The starting design was a 73-residue minibinder modelled against ribonuclease H from Solibacter usitatus, an enzyme that cleaves the RNA strand of RNA–DNA hybrids. It met the target mainly through its second helix, its fourth strand and the loop joining them.

Target sequence: MKKVQLITDGACLGNPGPGGWSAILRFEEQKKELWGCEKQTTNNRMELTAAIEGLRALREKCQVEVVTDSEYVLKGITTWIDGWKRKGWMTAAKKPVINQDLWKLLDEQVNRHQATWTWTKGHASHADNNRCDELATRAAREQSKS

Starting design: RYRVVGADARDADELKRLQARFSESLGMPVRLFFTDEGIIFEPPGGPLTRREVRRVEDRLSLLFDEPVDLILE

The two are predicted to dock like this:
Amino acid sequence: MKKVQLITDGACLGNPGPGGWSAILRFEEQKKELWGCEKQTTNNRMELTAAIEGLRALREKCQVEVVTDSEYVLKGITTWIDGWKRKGWMTAAKKPVINQDLWKLLDEQVNRHQATWTWTKGHASHADNNRCDELATRAAREQSKS
Amino acid sequence: RYRVVGADARDADELKRLQARFSESLGMPVRLFFTDEGIIFEPPGGPLTRREVRRVEDRLSLLFDEPVDLILE
């Protein structure tokens, strides 16, 4: 089974507003950069999308270390999601869980691999996280120009 | 001022307790209160930068123990 590192980041110029996402996949000495944009979105949707698209790019089952600076993504996938699945994606107040469309997609992609999750402080010393922020922000800015 | 979207309703006493915890955590007096539109977050100064919005949003999710978006009103 291949060991892959996936580094992700999302950006949004407003919240809501034009957004971008990015992912870096590292396998041995190889690196692949992915990115995209969306006209009207949120910070959290772009963070989720980065992880989803990064995992989706893997063509076979891998052992994946997913690196994120989003505590939202980390807490959701490691803690909240089990309760949501048991309760049919409803909150205690019987309202739909926000962003459940993307949470379901992320859960599907995570379950296709052996994923572990690592948190990193954003905009600090982690070079790949800084690169992801640059790519995601650039994508968002290019979207805002159209 | 920002809307806290995604969290279930809280009673006034619980929101006051959360406000106190968040203010202490940030080291500055922030406000959390209800309106007809839901829960509102007000920073003590002017508008937050993009990076500050993301940081506060994450910390609010942890504080509420629920996924939230922090939306500019």

On the binder's helix, R54 reached an acidic cluster formed by target D9, E47 and D69, and E57 hydrogen-bonded to target N15 and N43. In the loop, binder D65 paired with target K75, and P67 lay among target Y72, W80, W84 and I98. The strand ran past target N44, N15 and P16, while binder D8, on a separate loop, met target T91 to A93.

All structures and binding changes were computed predictions, not measurements. Each trial was made on the running best, and its substitutions were carried forward only if predicted binding improved.

The first trial, E57→S, shortened the helix glutamate that hydrogen-bonded to target N15 and N43. Introduced into the running best, it produced a loss in predicted binding. The variant could not be placed reliably on the target, so its contacts were unknown, but serine was plausibly too short to reach those asparagines.

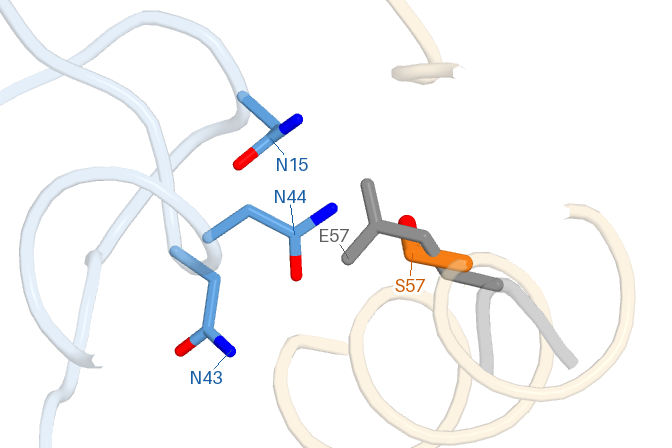
Binder E57→S near target N15, N43 and N44, with the old side chain in gray, the new one in orange and target residues in blue. The close-ups each come from a single predicted structure, whose polar contacts are dashed; the description keeps to bonds found in a majority of the models.

R10→K exchanged one basic residue for another at a loop position with no steady target contact. The substitution weakened modelled binding. The lysine made no steady contact either, but nearby binder D8 traded its hydrogen bonds to target T91, A92 and A93 for a salt bridge with K95, and binder D69 gained contacts with target I98 and N99. The cost may have been indirect, arising from a shift of the D8 loop.

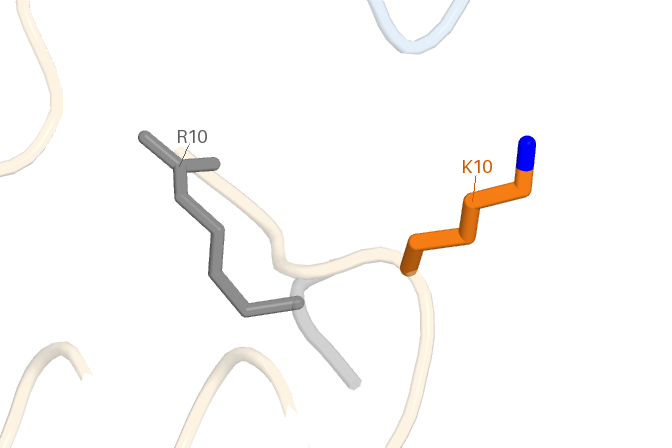
Binder R10→K, with no target residue close enough to be drawn.

R54→H/L62→N/P67→Y altered the arginine at the acidic cluster, a helix leucine resting on target E71 and K75, and the proline in the target's aromatic patch. The variant was dropped, as it was predicted to bind far worse. No dependable pose emerged. Loss of charge at 54, lost nonpolar packing at 62 and crowding at 67 were all possible causes, and could not be separated.

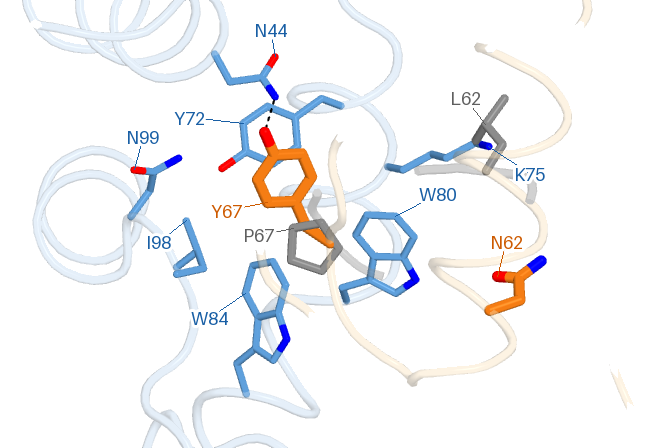
Binder P67→Y and L62→N near target Y72, K75, W80, W84 and I98.

R51→Q/E66→G/P67→V replaced a helix arginine lying against target H123, a loop glutamate that grazed target W80, and the same proline. In the model, this variant behaved as a severely compromised binder, and its placement was uncertain. Removing proline while adding glycine beside it may have loosened the loop, although no substitution was tested alone.

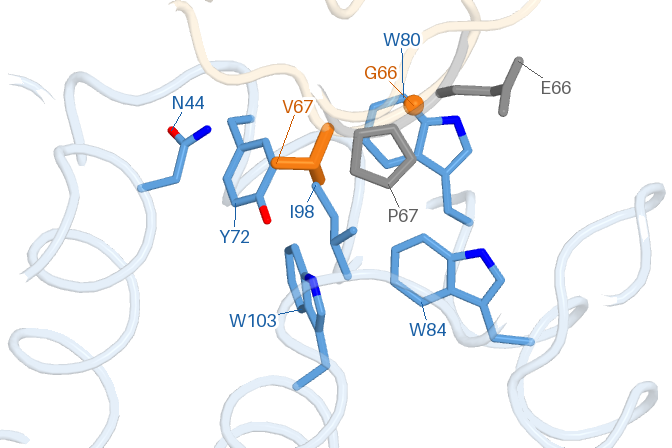
Binder P67→V and E66→G, laid onto the earlier design's pose, near target Y72, W80, W84 and I98.

R54→K changed the arginine that formed salt bridges with target D9, E47 and D69, hydrogen-bonded to the G10 backbone and leaned on N43. The prediction suggested that it might render the binder more potent, and it was carried forward. Lysine kept the salt bridges and the N43 contact but not the G10 bond. Elsewhere, binder R50 left target L13 and the like-charged R141, joining R51 in pairing with target D133. Binder D58 gained a bond to the target Y72 backbone, while E57 lost its bond to target N43. A shorter cation may have let the helix settle more favorably while still satisfying the acids.

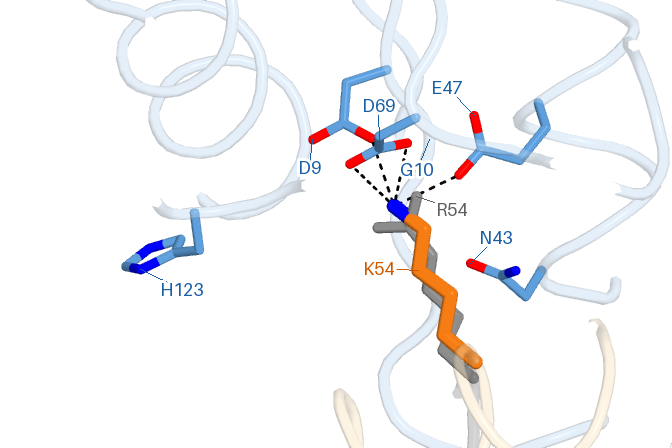
Binder R54→K among target D9, G10, N43, E47 and D69.

E57→S/E66→D/L72→R changed the glutamate still bonded to target N15, the glutamate at the edge of target W80, and a strand leucine whose backbone paired with that of N15. Introduced into the running best, the set produced a loss in computed binding. S57 bonded to target N44 instead, D66 touched target T91, and R72 kept the backbone pairing, while binder D8 lost its bonds to target T91 and A93. E57→S was a likely contributor, having been unfavorable alone.

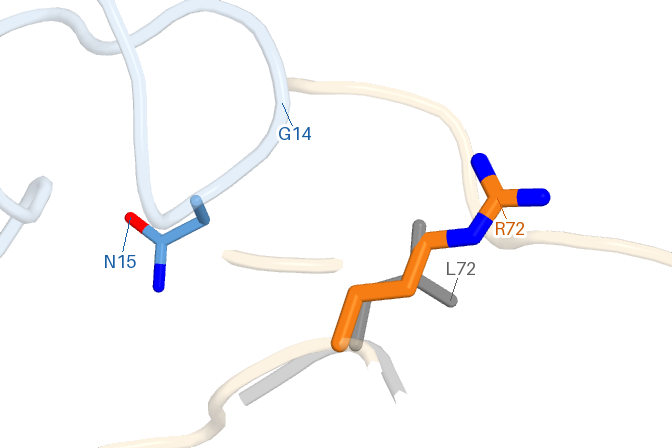
Binder L72→R beside target G14 and N15.

In R51→D/E66→M/D69→S, the outgoing arginine contacted target H123 and D133, the glutamate brushed W80, and the strand aspartate bonded to target N44 and N99 while resting on I98. The substitutions greatly weakened predicted binding. With no reliable pose, the cause remained conjectural: an acid at 51 might have repelled target D133, and serine at 69 might have fallen short of the asparagines.

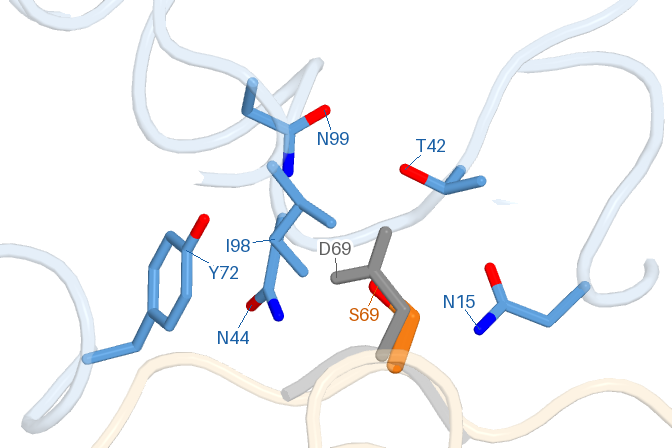
Binder D69→S, laid onto the earlier design's pose, near target N44, I98 and N99.

K54→V put a small branched side chain in place of the lysine paired with target D9, E47 and D69. This variant was discarded, with far worse binding expected, and it could not be positioned with confidence. Valine has neither charge nor reach, and presumably left the clustered carboxylates without a partner.

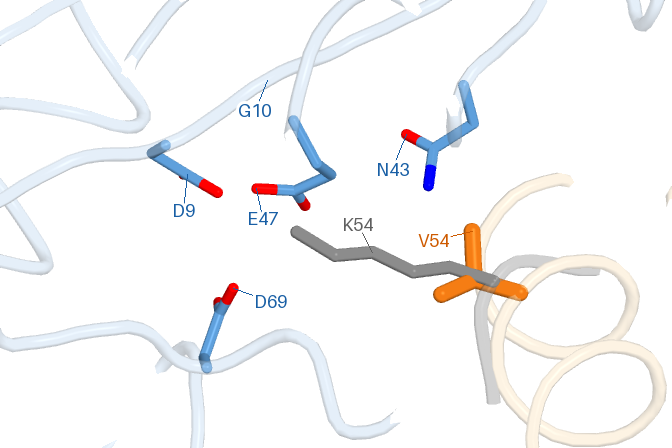
Binder K54→V near target D9, E47 and D69.

P29→D/R59→Q/L72→R changed a loop proline and a helix arginine, neither in steady contact with the target, along with the leucine paired through its backbone to target N15. The variant behaved as an improved binder in the model and became the running best. D29 and Q59 made no steady contacts, and R72 retained the backbone bond. Binder D58 no longer held its charge close to target E71, so reduced repulsion may have helped, but the gain could not be assigned to any one substitution.

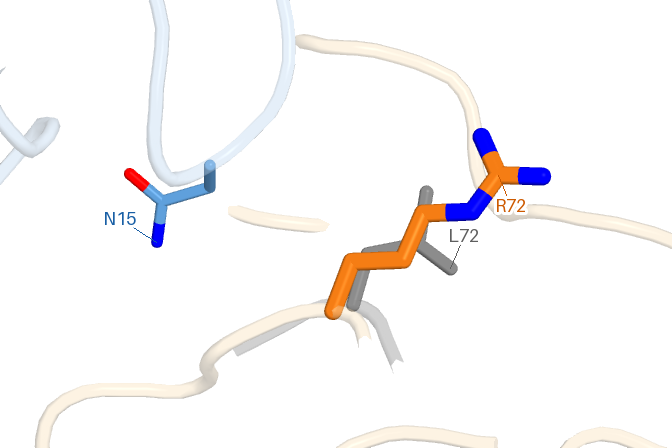
Binder L72→R beside target N15.

Y2→W/F34→L altered aromatic residues on the binder's first and second strands, neither of which steadily touched the target. The calculation indicated that the pair might make the binder far more potent, and both were retained. W2 only grazed target N15, and L34 had no steady contact. Binder I71 gained packing against target P16, while V53 and K54 lost theirs against target N15 and N43, respectively. These small changes did not explain so large a gain; repacking within the binder was one possibility.

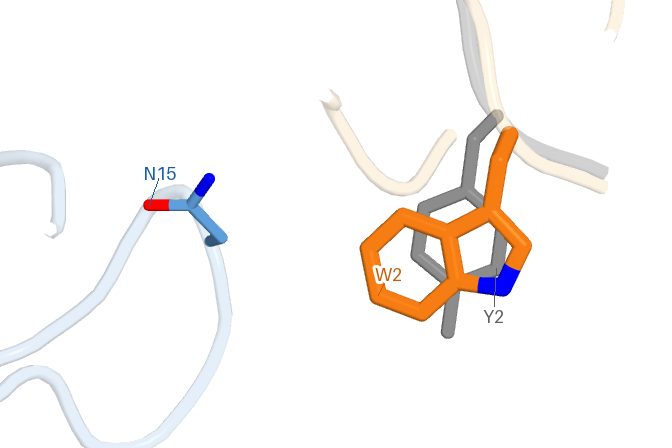
Binder Y2→W near target N15.

R50→F/D69→H/R72→K replaced a helix arginine engaging target D133 and T137, the aspartate contacting target N44, I98 and N99, and the arginine backbone-paired with N15. Introduced together, they produced a large loss in predicted binding. F50 lay against target L13, H69 kept N44 and I98 but exchanged N99 for Y72, and K72 preserved the backbone bond. Binder D8 lost its bonds to target T91 and A93. The new nonpolar contacts apparently did not repay the lost polar ones.

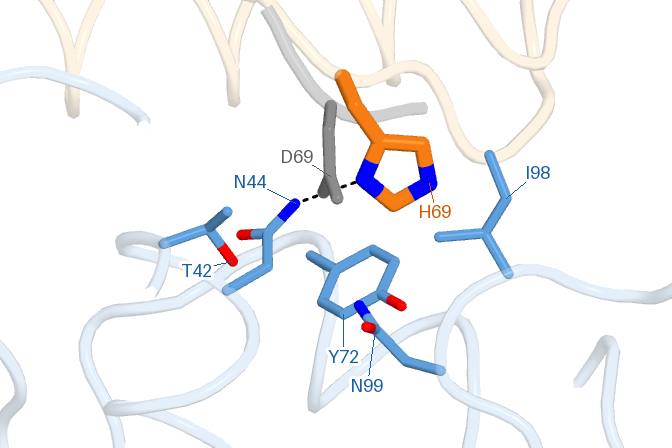
Binder D69→H among target N44, Y72, I98 and N99.

D65→Y replaced the loop aspartate that formed a salt bridge with target K75 and a hydrogen bond with W80. It sharply weakened modelled binding. Tyrosine merely skimmed target T79 and W80, and the binder's helix lost contacts with target T137, G10 and S70 while gaining A11. The site seemed to suit a compact carboxylate better than a neutral ring, despite the neighboring tryptophan.

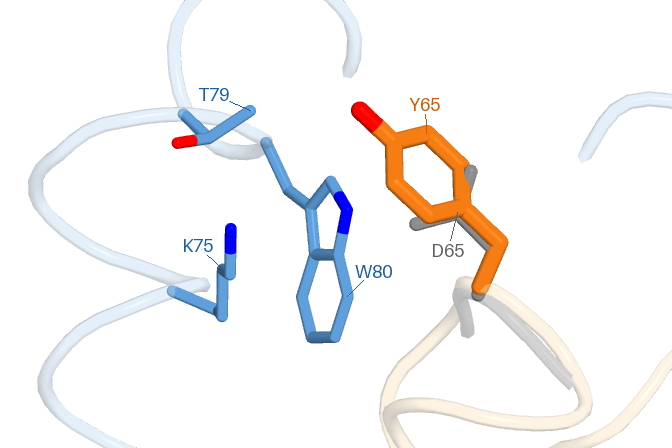
Binder D65→Y near target K75, T79 and W80.

K54→Q/D69→E/R72→V changed the lysine at the acidic cluster, by now also bonded to the target G10 backbone, the aspartate at target N44, I98 and N99, and the arginine paired with N15. The variant was set aside, its computed binding far worse. Q54 hydrogen-bonded to target E47 and D69 without salt bridges, E69 moved from target N44 to T42, and V72 kept the backbone bond. Neutralizing position 54 probably contributed, in keeping with the valine result there.

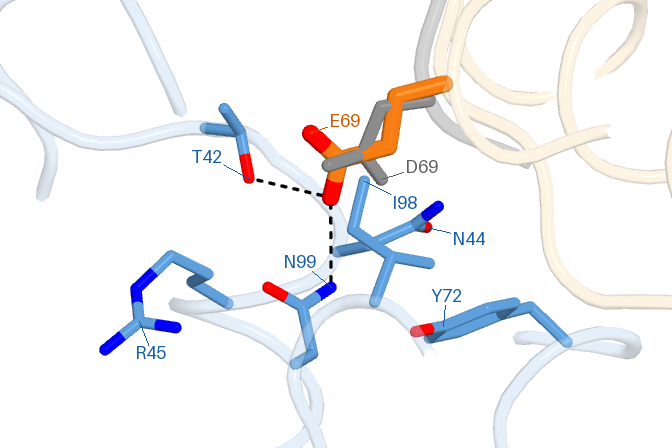
Binder D69→E among target T42, N44, I98 and N99.

R51→K/D65→E/I71→M made conservative exchanges at residues contacting, in turn, target H123, target K75 and W80, and target P16. The variant behaved as a compromised binder in the prediction. K51 and M71 preserved their predecessors' contacts, whereas E65 lost the salt bridge and scarcely reached W80. This suggested, without isolating it, that length mattered at 65 as well as charge.

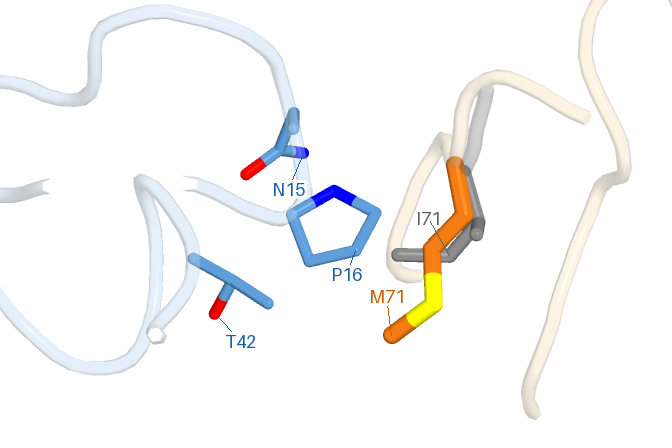
Binder I71→M near target N15, P16 and T42.

D65→M/D69→N/I71→L removed the binder carboxylates facing target K75 and W80 and target N44 and N99, and changed the isoleucine on target P16. According to the model, the set might leave the binder far less potent. M65 only brushed W80, N69 kept just the N44 bond, and L71 lay against N15 and P16. Binder P67 also lost contact with target I98, which binder V5 now touched. The missing polar interactions at 65 and 69 offered the likeliest explanation.

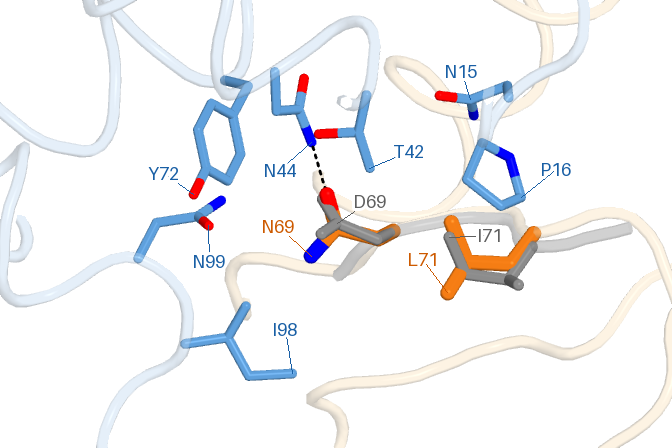
Binder D69→N and I71→L near target N15, P16, N44, I98 and N99.

R51→E reversed the charge of the arginine that rested on and hydrogen-bonded to target H123. Introduced into the running best, it produced essentially no net change in predicted binding and was not carried forward. Glutamate kept the packing without the hydrogen bond, and binder R50 gained contact with target L13. A positive charge at 51 thus appeared dispensable in this background, which cautioned against blaming R51→D for the earlier loss.

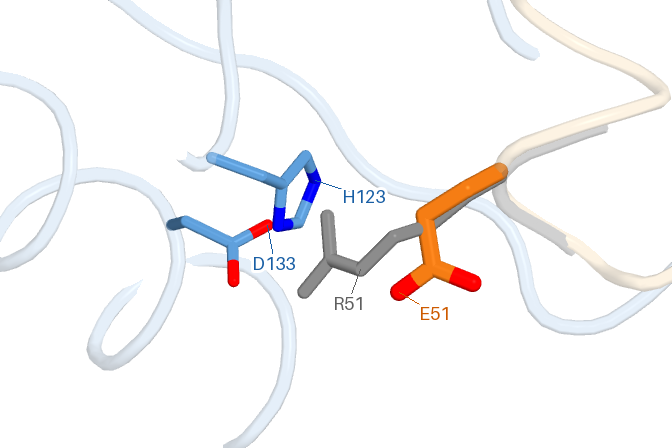
Binder R51→E near target H123 and D133.

L70→Q placed a polar side chain at a strand position that bonded to target N15 through its backbone. The substitution greatly weakened computed binding, and no trustworthy pose was obtained. A backbone contact alone could not account for this. The leucine may have packed within the binder and held the strand in place.

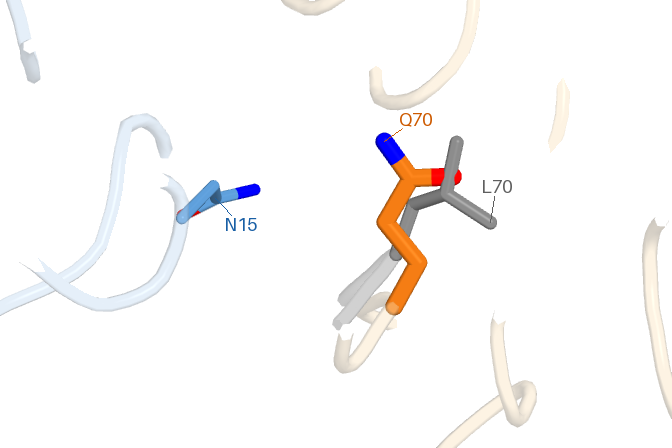
Binder L70→Q beside target N15.

D8→Y/E57→S replaced the aspartate bonded to target T91 and the A93 backbone, and the glutamate bonded to target N15 and, once more, N43. The variant was dropped, being predicted to bind worse. Y8 retained only packing against A93, S57 barely reached target N44, and binder K54 lost its bond to target G10. Lost hydrogen bonds at both substituted sites were a plausible cause, though the share due to D8→Y was unresolved.

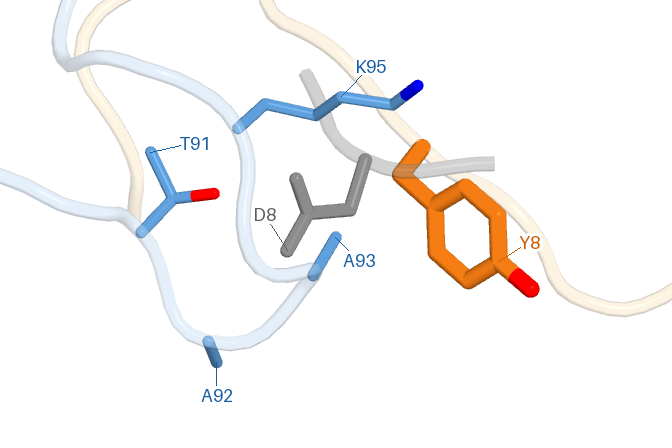
Binder D8→Y near target T91, A92, A93 and K95.

R51→M/E66→K/L70→P changed the arginine on target H123, the glutamate grazing target W80, and the leucine backbone-bonded to target N15. As modelled, the variant behaved as a severely compromised binder. M51 still lay on H123 without the hydrogen bond, K66 remained marginal, and P70 kept a backbone bond to N15, but binder D8 lost its bonds to target T91 and A93. Proline may have distorted the strand or removed the support that leucine provided, consistent with the glutamine result.

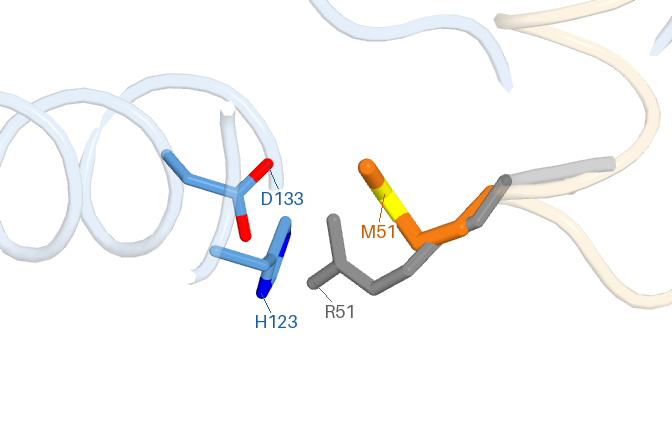
Binder R51→M near target H123 and D133.

The best design overall was the one reached in the tenth trial. It carried Y2→W/P29→D/F34→L/R54→K/R59→Q/L72→R, had a confidently modelled interface, and was predicted to bind far better than the starting design.

Final design: RWRVVGADARDADELKRLQARFSESLGMDVRLFLTDEGIIFEPPGGPLTRREVKRVEDQLSLLFDEPVDLIRE

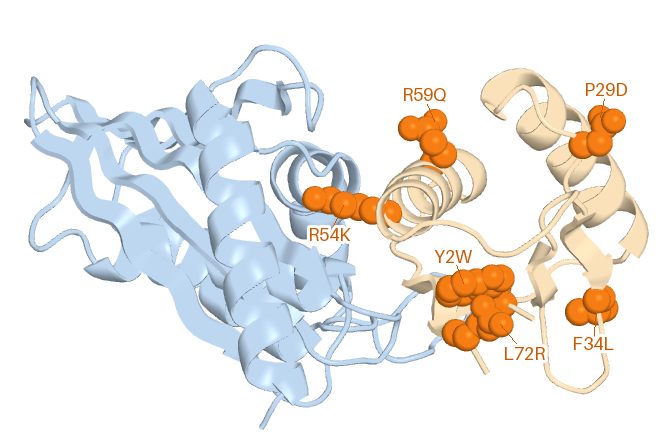
The whole final complex, with the target in pale blue, the binder in pale orange and side chains that differ from the start as orange spheres.

Taken together, the predictions favored a binder that placed a positive charge in the target's D9, E47 and D69 cluster, with lysine at position 54 preferred to arginine. They also favored a glutamate at 57 long enough to reach target N15 and N43, a short aspartate at 65 for target K75 and W80, and leucine at 70 in the strand running along target N15. Each preference was supported by a single substitution. Evidence from combined substitutions, and therefore less certain, favored keeping binder P67 in the aromatic patch, binder D69 at target N44 and N99, R50 at target D133, and D8 at the target's T91 loop.

Position 51 tolerated a charge reversal, and position 72 kept its backbone bond with varied side chains. Predicted gains also came from grouped changes largely outside the direct contacts, above all W2 with L34, and also D29 with R72 and Q59, the last of which bonded to target E71 in the final model. The predictions disfavored neutralizing 54, shortening 57, enlarging 65 and putting glutamine or proline at 70, and even a conservative exchange at 10, near D8, carried a cost.